Scientist: The target is the co-chaperone DjlA N-terminal domain-containing protein from Myxococcota.
Target sequence: MSLANLVPAGVKPSTEQSDVLLELAYLATAVDGRLDDEELAAFKLLVGRLHGKAPSDSAVDALLDRFAGNVEHAEISERVQKLAPALPEGLRPLAFKLAVGLGVADLDASEEESDLQVVLAEALGLDEDRVDELTAEVFASLDAGEES
Starting binder, a 93-residue minibinder and our first parent: MSEEEKKESSRRSAPYLKRMIRVLILLMEKKGLEGSPKARKMMEKVEELWKRFLKNADPEVVQEIKDYLKETLEQASDDSPHLKKFFKKLLNI

In silico complex, binder last:
Amino acid sequence: MSLANLVPAGVKPSTEQSDVLLELAYLATAVDGRLDDEELAAFKLLVGRLHGKAPSDSAVDALLDRFAGNVEHAEISERVQKLAPALPEGLRPLAFKLAVGLGVADLDASEEESDLQVVLAEALGLDEDRVDELTAEVFASLDAGEES
Amino acid sequence: MSEEEKKESSRRSAPYLKRMIRVLILLMEKKGLEGSPKARKMMEKVEELWKRFLKNADPEVVQEIKDYLKETLEQASDDSPHLKKFFKKLLNI
């Protein structure tokens, strides 16, 4: 499954907006400040899609180190609540879809990740019906259950 | 793990399971994926979550989710036979 496919073809966030999208997806998923191997691979592809070119491994590592340095684990919800309103309304659904997609890259999201997705949805101003629809769109786009 | 830790974990996992059930309903009834390979894979994931929930959760919380499933089964469209069959399977009826 490629997380980059969730980014619509006409959507071109600024560099600053792209980094907010990436940090929110990281914060909603990286329970102990780390992504597992499948999440990391998905994150790297997303960075490439949003930045417009494939990143080096060191560039991805530097970005993740910066995100981890922005917040202690106990403060993740507060950081999400400060970052999410900075996104224009048109990017808020995408932010949520990327967070869900990163968290279910291997179809095995943790309960803590799910709790953070609720915090994110509230911070993005998304009601429960919209959250369910966006989540269904992510699952509908997954390759995990398709024959090839 | 203490009994209090199991009860706390159960209360955190119940909302997640309910959300996954709602997402499954949307996939099958609104996205036109009834009977598709994607819907079958989602059903397998929901069933896996349900089985883990049954093993680890507070019986009171388990009953709340069973009641939710019964209500959802009663409201399920007659046009969604795979969904109805799946909910009956989870409820063992």
The structures and binding outcomes we discuss are all computed from predicted interfaces; none has been measured. First variant: are K31R and K41E, made together, a neutral change as far as binding goes?

Colleague: Yes, predicted neutral, so the parent stays as it is. K31 sits late in the binder's helix 1 and only grazes the target's E137. R31 lies against E137 and forms a salt bridge with it, as expected when arginine meets an acid. K41, in helix 2, has no steady contact, and E41 merely brushes the target's L107. Binder residues S36 and K38 also pick up hydrogen bonds to the target's D143, K38 through its backbone, while S13 lets go of E111. The gains may simply be offset by that loss.

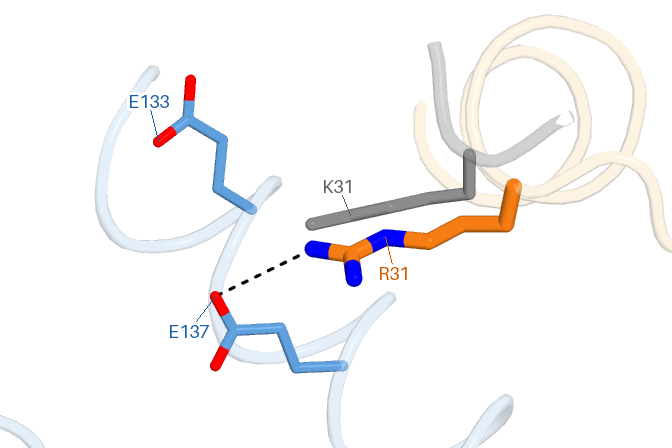
Close-up of K31R near the target's E133 and E137, with the old side chain in gray, the new one in orange and the target's residues in blue. These views use one predicted model apiece and draw its polar contacts as dashes; a bond that most other predictions lack is treated as absent in the text.

Scientist: Could Y16F with K38R weaken the interaction with the target?

Colleague: Unlikely; binding should stay similar, and neither mutation is carried forward. Y16, in helix 1, rests on the target's S114. F16 keeps that contact and adds E111. K38, at the start of helix 2, leans on A140. R38 moves to L107, L142 and D143, with salt bridges to D143 and E146 and a backbone hydrogen bond to D143. That looks richer on paper, yet the predicted binding doesn't follow. K45 gives up its packing against L107, which may be part of the cost.

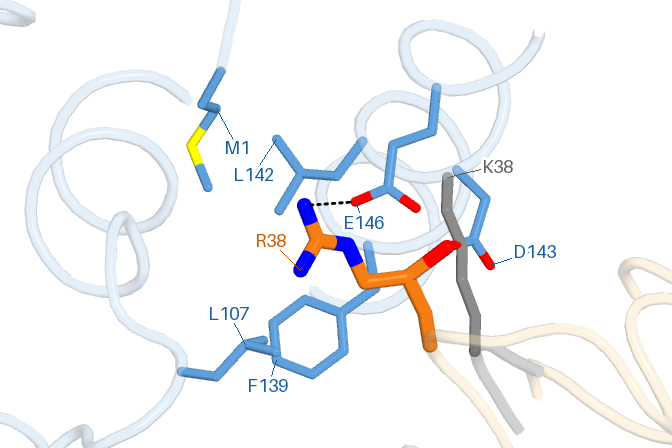
Close-up of K38R, with the old binder laid onto the new pose, near the target's M1, L107, F139, L142, D143 and E146.

Scientist: Give a verdict on Y16L plus R22Y: tighter, looser, or same binding?

Colleague: About the same, by prediction, and the parent is kept. R22, in the middle of helix 1, makes salt bridges to the target's E128 and D132. Y22 can't do that, and instead sits against T135, A136 and F139. L16 touches E111 and S114, with a backbone hydrogen bond to S114. The binder also settles in a different pose, so this isn't a clean swap of side chains. My inference is that new nonpolar contact makes up for the lost charge pairing.

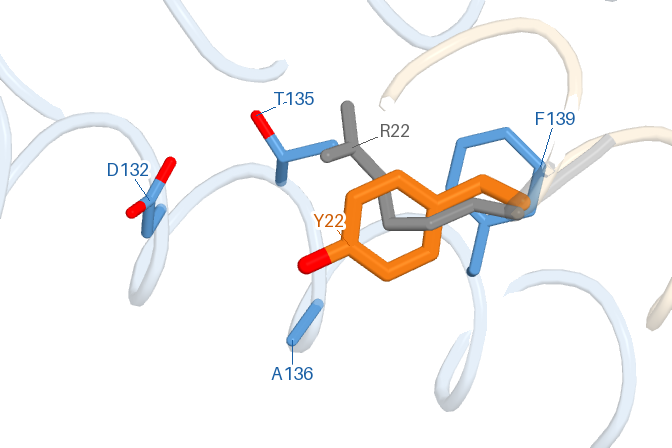
Close-up of R22Y, with the old binder laid onto the new pose, near the target's D132, T135, A136 and F139.

Scientist: Are R22K and L27F together neutral for binding?

Colleague: No, they're predicted to be strongly detrimental, so both are dropped. In the parent, R22 pairs with the target's E128 and D132, while L27, further along helix 1, nestles against A136, F139 and A140. With K22 and F27, the model finds no docked arrangement it can trust, so there are no new contacts to read. Lysine keeps the positive charge, so lost charge isn't the explanation. Phenylalanine's extra bulk at 27 might be, but the two mutations weren't separated.

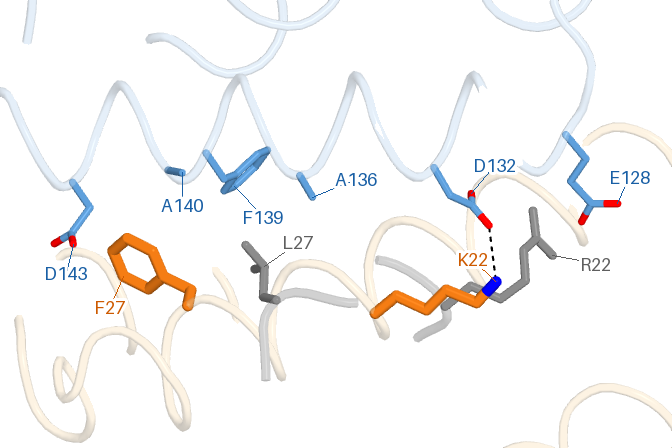
Close-up of R22K and L27F near the target's E128, D132, A136, F139, A140 and D143.

Scientist: Could the triple mutation R12S, S13G and R22D weaken the interaction?

Colleague: Yes, it likely weakens it a great deal, and the parent stands. All three positions are in helix 1. R12 forms a salt bridge with the target's D115, S13 rests on E111, and R22 pairs with E128 and D132. In the variant, the prediction offers no dependable placement for S12, G13 or D22. A likely reason is charge: two arginines that faced acids are gone, and D22 would bring a negative charge towards two more. Which mutation matters most can't be told.

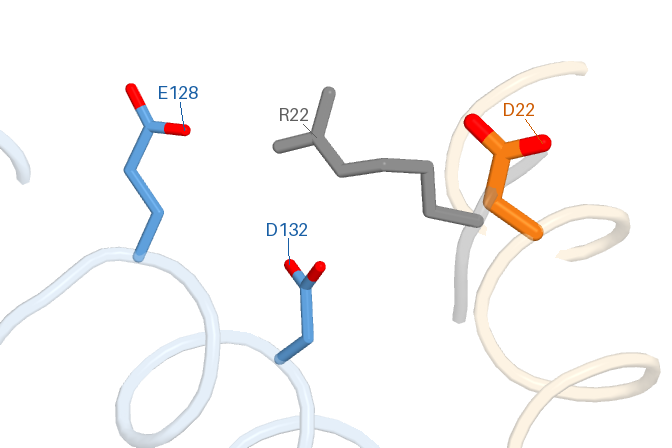
Close-up of R22D near the target's E128 and D132.

Scientist: L27V with K38R: tighter, looser, or same?

Colleague: Same, as far as the prediction can tell, so the parent doesn't change. V27 is smaller than L27 and keeps only A136, losing F139 and A140. R38 trades the target's A140 for F139, L142 and D143, and forms a salt bridge with D143. S13 loses its contact with E111. One plausible reading is that the new charge pair at 38 compensates for the thinner packing at 27.

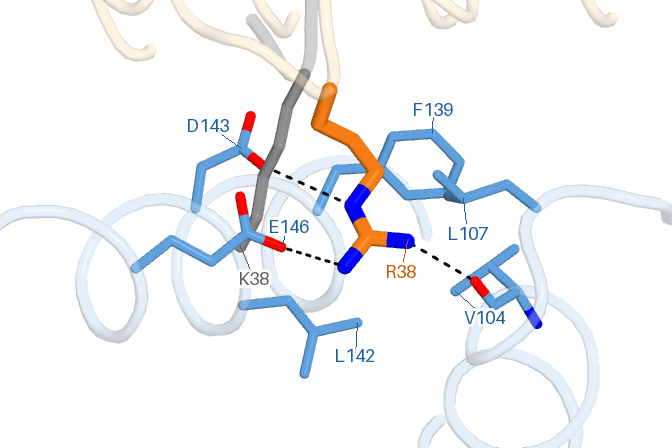
Close-up of K38R, with the old binder laid onto the new pose, near the target's V104, L107, F139, L142, D143 and E146.

Scientist: Would you call Y16T plus M42G neutral?

Colleague: No, the pair is predicted to be severely detrimental, and neither is kept. Y16 covers the target's S114 from helix 1, and M42 covers F139 from helix 2. Both replacements are much smaller, and the model no longer commits to a way of docking. Losing side-chain bulk at two contact points is the probable cause, though either one might be enough.

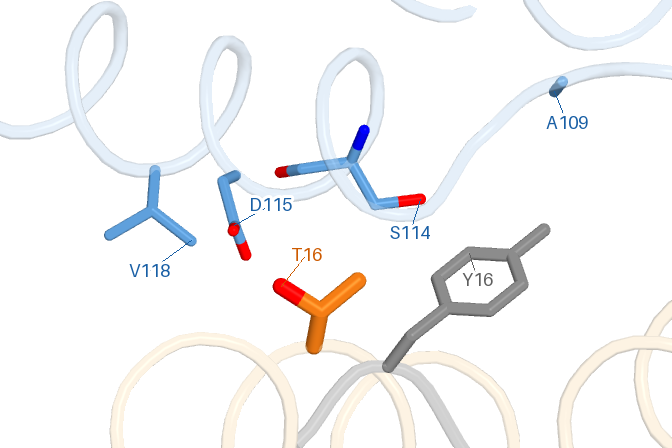
Close-up of Y16T near the target's A109, S114, D115 and V118.

Scientist: Could Y16F, P37R and K38V, made together, weaken the interaction?

Colleague: Unlikely; they should strengthen it greatly, so all three go into the new parent. F16 now reaches the target's A109, S110, E111 and S114, where Y16 had only S114. P37, at the start of helix 2, touches nothing steadily, but R37 forms a salt bridge with E146. V38 swaps A140 for F139 and D143, with a backbone hydrogen bond to D143. Nearby, S13 gains a backbone hydrogen bond to E111, R19 bonds to S114, and M20 meets A109, while K45 loses L107. A nonpolar ring at 16 and a positive charge near E146 both make chemical sense, but the credit belongs to the set. Y16F was neutral alongside K38R.

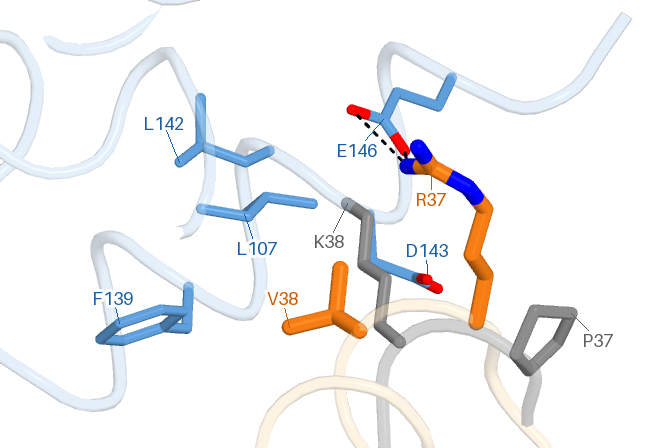
Close-up of K38V and P37R, with the old binder laid onto the new pose, near the target's L107, F139, L142, D143 and E146.

Scientist: On that parent, what's the verdict on R12K with S36Y: tighter, looser, or same?

Colleague: Much looser, by prediction, so the parent is unchanged. The direct contacts are slim. R12 just touches the target's E111, and K12 just touches D115. S36, in the loop before helix 2, makes slight contact with D143, and Y36 has none that lasts. The larger shifts are elsewhere: R37 swaps its salt bridge from E146 to D143, M20 loses A109, and K31 loses A136. Tyrosine's bulk in the loop may disturb its neighbours, but these contacts don't fully explain so large a drop.

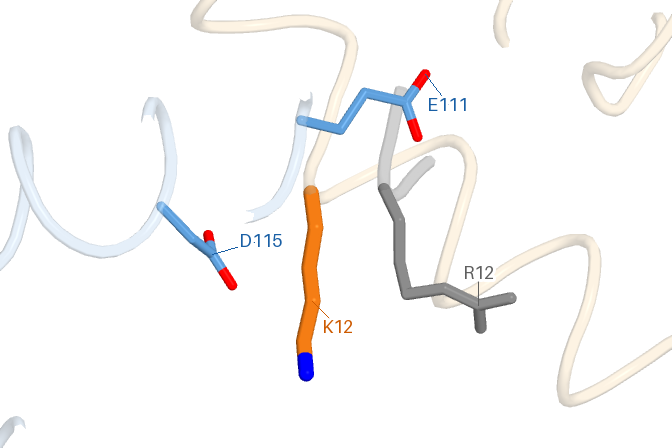
Close-up of R12K near the target's E111 and D115.

Scientist: Is R19I plus V23S a neutral change?

Colleague: No, it's predicted to be highly detrimental, and the parent remains. R19 and V23 sit one turn apart in helix 1. R19 hydrogen-bonds to the target's S114, Q117 and T135, while V23 lies on T135, A136 and F139. The variant has no pose worth reading. The polarity is swapped at both places: I19 can't make the side-chain hydrogen bonds, and S23 offers less nonpolar surface. That probably explains it, without saying which counts for more.

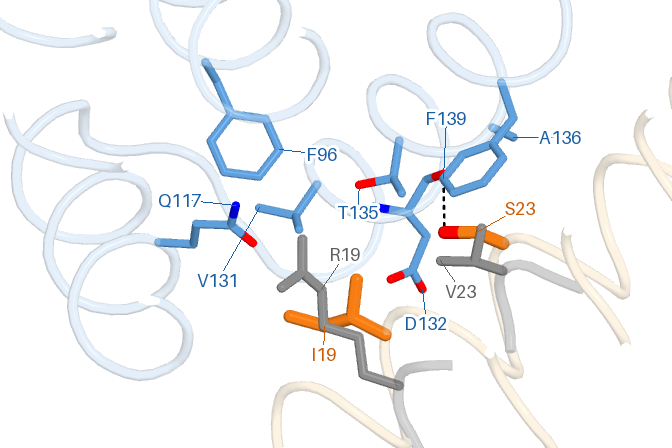
Close-up of R19I and V23S near the target's F96, Q117, V131, D132, T135, A136 and F139.

Scientist: Could L26I and K31Y weaken the interaction?

Colleague: Unlikely; they should strengthen it, and both join the parent. I26, in helix 1, keeps L26's contacts with the target's D132 and A136. Y31 holds on to A136 and E137 and adds A140. V38 loses its backbone hydrogen bond to D143, evidently an affordable loss. The broad aromatic ring at 31 is the likelier source of the gain, since the contacts at 26 don't change, but the two weren't tested apart.

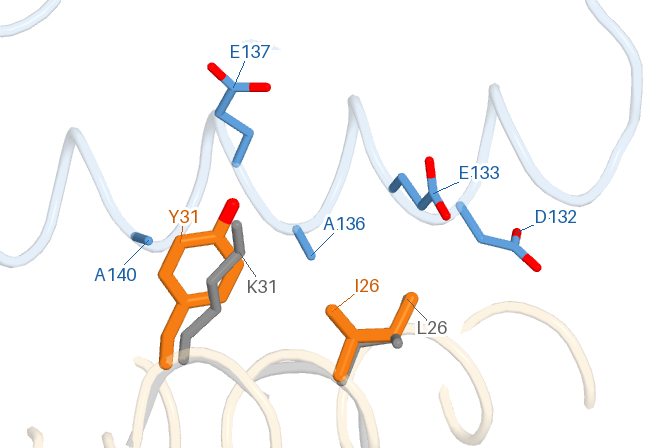
Close-up of K31Y and L26I near the target's D132, E133, A136, E137 and A140.

Scientist: Now R22A with Y31E: tighter, looser, or same?

Colleague: Looser, the prediction says, so the parent keeps R22 and Y31. A22 still touches the target's D132 but loses E128 and both salt bridges. E31 retains only A140, giving up A136 and E137. Charge offers a simple reason: one mutation removes a positive group facing acids, and the other puts a negative group near E137. Their shares can't be divided.

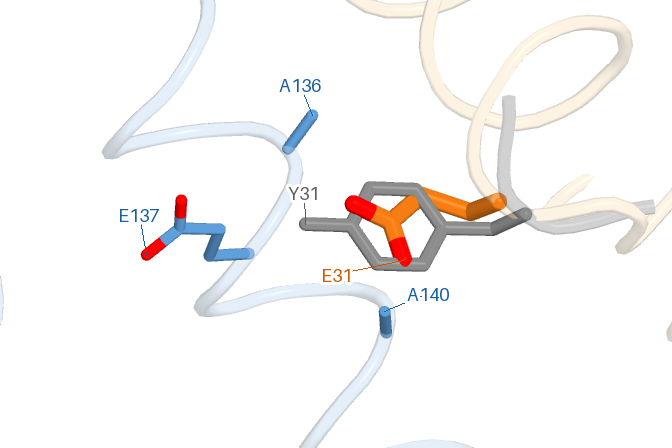
Close-up of Y31E near the target's A136, E137 and A140.

Scientist: Are R37N and V38M neutral together?

Colleague: No, they're predicted to be detrimental, and neither is adopted. N37 loses the salt bridge to the target's E146 and only skims D143 and E146. M38 keeps V38's contacts with L107, F139 and D143 and gains a backbone hydrogen bond to D143. K41 even picks up a salt bridge with E146, and V23 regains F139. Against that, F16 loses A109 and S110, and R19 loses its bond to S114. The missing charge at 37 is a reasonable suspect, though not an isolated one.

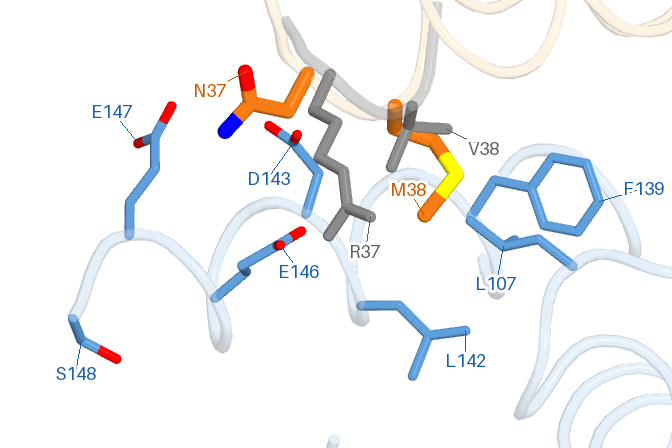
Close-up of V38M and R37N near the target's L107, F139, L142, D143, E146, E147 and S148.

Scientist: Could R22F, S36A and K45I weaken the interaction?

Colleague: Yes, very strongly by prediction, so the parent holds. R22 pairs with the target's E128 and D132, and K45, in helix 2, pairs with D108. S36 has just a light touch on D143. With all three changed, no convincing docked pose emerges. Two positive charges that faced acids are replaced by nonpolar groups, which probably hurts. Still, R22Y was tolerated in a shifted pose, so the loss at 22 may not be decisive alone.

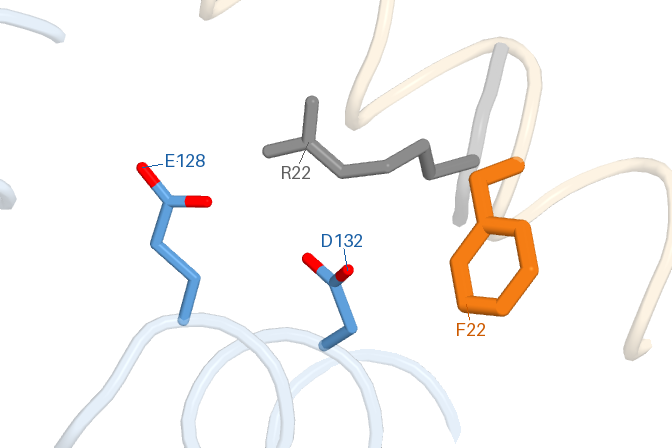
Close-up of R22F near the target's E128 and D132.

Scientist: What's the verdict on N92A with I93L: tighter, looser, or same?

Colleague: Same, as predicted, and the parent is left alone. These are the last two residues of the binder, and neither has a steady contact with the target before or after. With nothing at the interface altered, little change is expected.

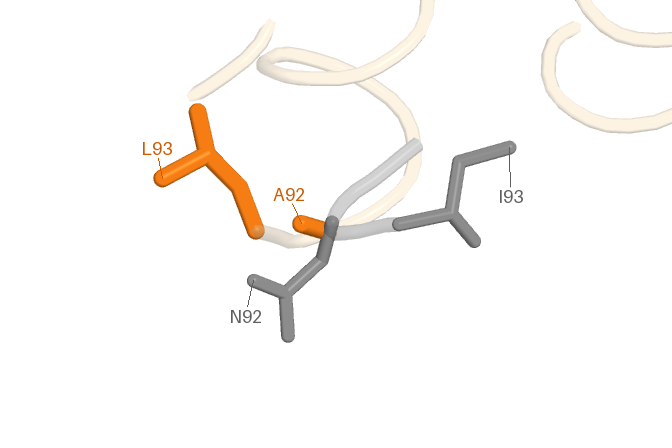
Close-up of N92A and I93L, with no target residue near enough to be drawn.

Scientist: Is P15R plus S36R neutral?

Colleague: No, it's predicted to be beneficial, so both enter the parent. S36 only skirts the target's D143, whereas R36 lies along D143 and E147 and forms salt bridges with both. P15, in helix 1, has no steady contact, and nor does R15. Y31 loses E137 in the process. A positive charge reaching two acids is the natural explanation, which points to S36R, though P15R was never tested alone.

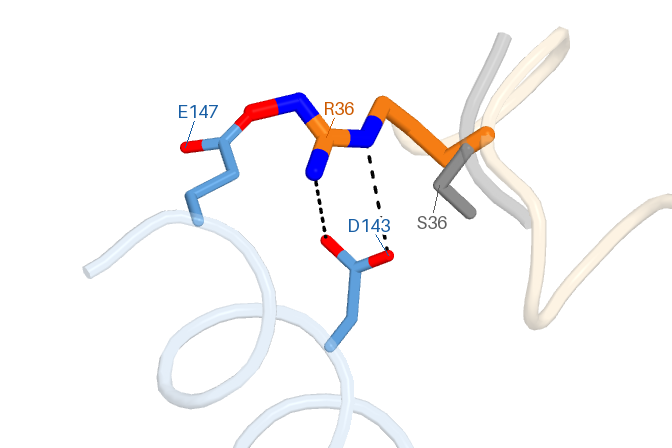
Close-up of S36R near the target's D143 and E147.

Scientist: Could S9M, G35A and I65V weaken the interaction?

Colleague: Unlikely; it should stay similar, and the parent is retained. Position 9 is in helix 1, 35 in the loop and 65 in helix 3. None has a steady contact with the target, old or new. Y31 regains E137, but that doesn't shift the predicted binding noticeably.

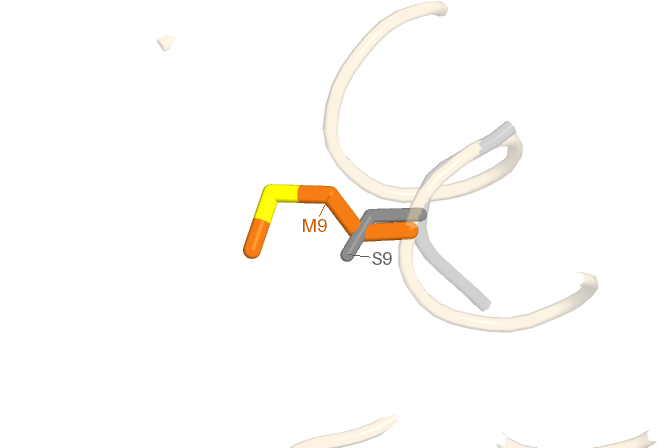
Close-up of S9M, with no target residue near enough to be drawn.

Scientist: And E29M, N56T and Q75K: tighter, looser, or same?

Colleague: Same again, by prediction, with none carried forward. E29 is on helix 1, N56 on helix 2 and Q75 on helix 3, all without steady target contact before or after. Y31 touches E137 once more, with no clear benefit.

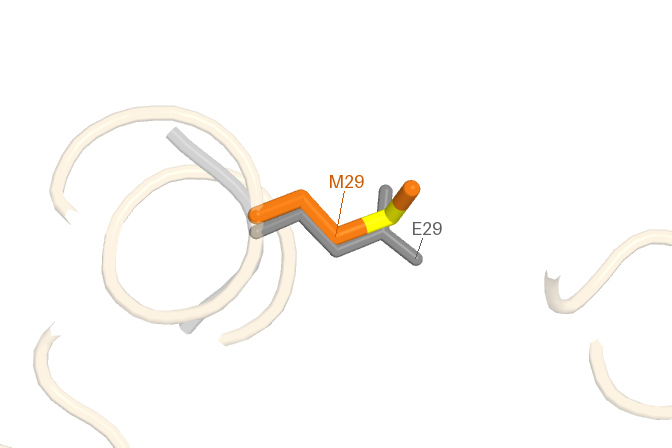
Close-up of E29M, with no target residue near enough to be drawn.

Scientist: Which design comes out best, then?

Colleague: The parent carrying P15R, Y16F, L26I, K31Y, S36R, P37R and K38V. It's predicted to bind far more tightly than the starting design.
Best design: MSEEEKKESSRRSARFLKRMIRVLIILMEKYGLEGRRVARKMMEKVEELWKRFLKNADPEVVQEIKDYLKETLEQASDDSPHLKKFFKKLLNI

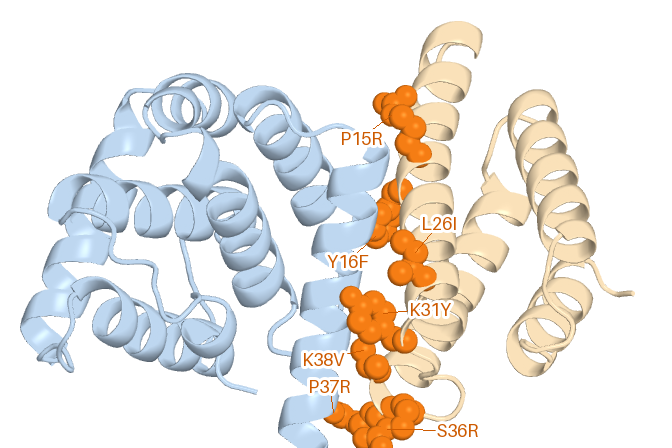
The whole final complex, with the target in pale blue, the binder in pale orange and the side chains that differ from the start as orange spheres.

Scientist: So what does this target want from a binder?

Colleague: The predictions favor a nonpolar stripe flanked by positive charges. On helix 1, V23, I26, L27 and Y31 line the target's A136, F139 and A140 region, with M42 adding to it from helix 2. Medium-sized nonpolar side chains suit the stripe, and an aromatic ring suits 31. At 16, phenylalanine sits well by A109, S110, E111 and S114. Leucine was tolerated there, while threonine appeared only in a variant that failed.

The charges answer the target's acids: R22 faces E128 and D132, R36 faces D143 and E147, R37 faces E146, and K45 faces D108. R19 matters for its hydrogen bonds to S114, Q117 and T135. At 38, valine belongs to the best design, while arginine was merely neutral.

Scientist: And what should be avoided?

Colleague: Negative side chains facing those acids, such as D22 or E31, and stripping bulk or polarity from contact positions, as in M42G, V23S or R19I. Be wary of F27 and Y36 too. All of these were tested in combination, so each is a suspicion rather than a proven fault. Position 22 carries the most doubt: K, D, A and F all came with losses, yet Y did not. Changes away from the target, at 9, 29, 35, 56, 65, 75, 92 and 93, are predicted to do little, so effort is better spent at the interface.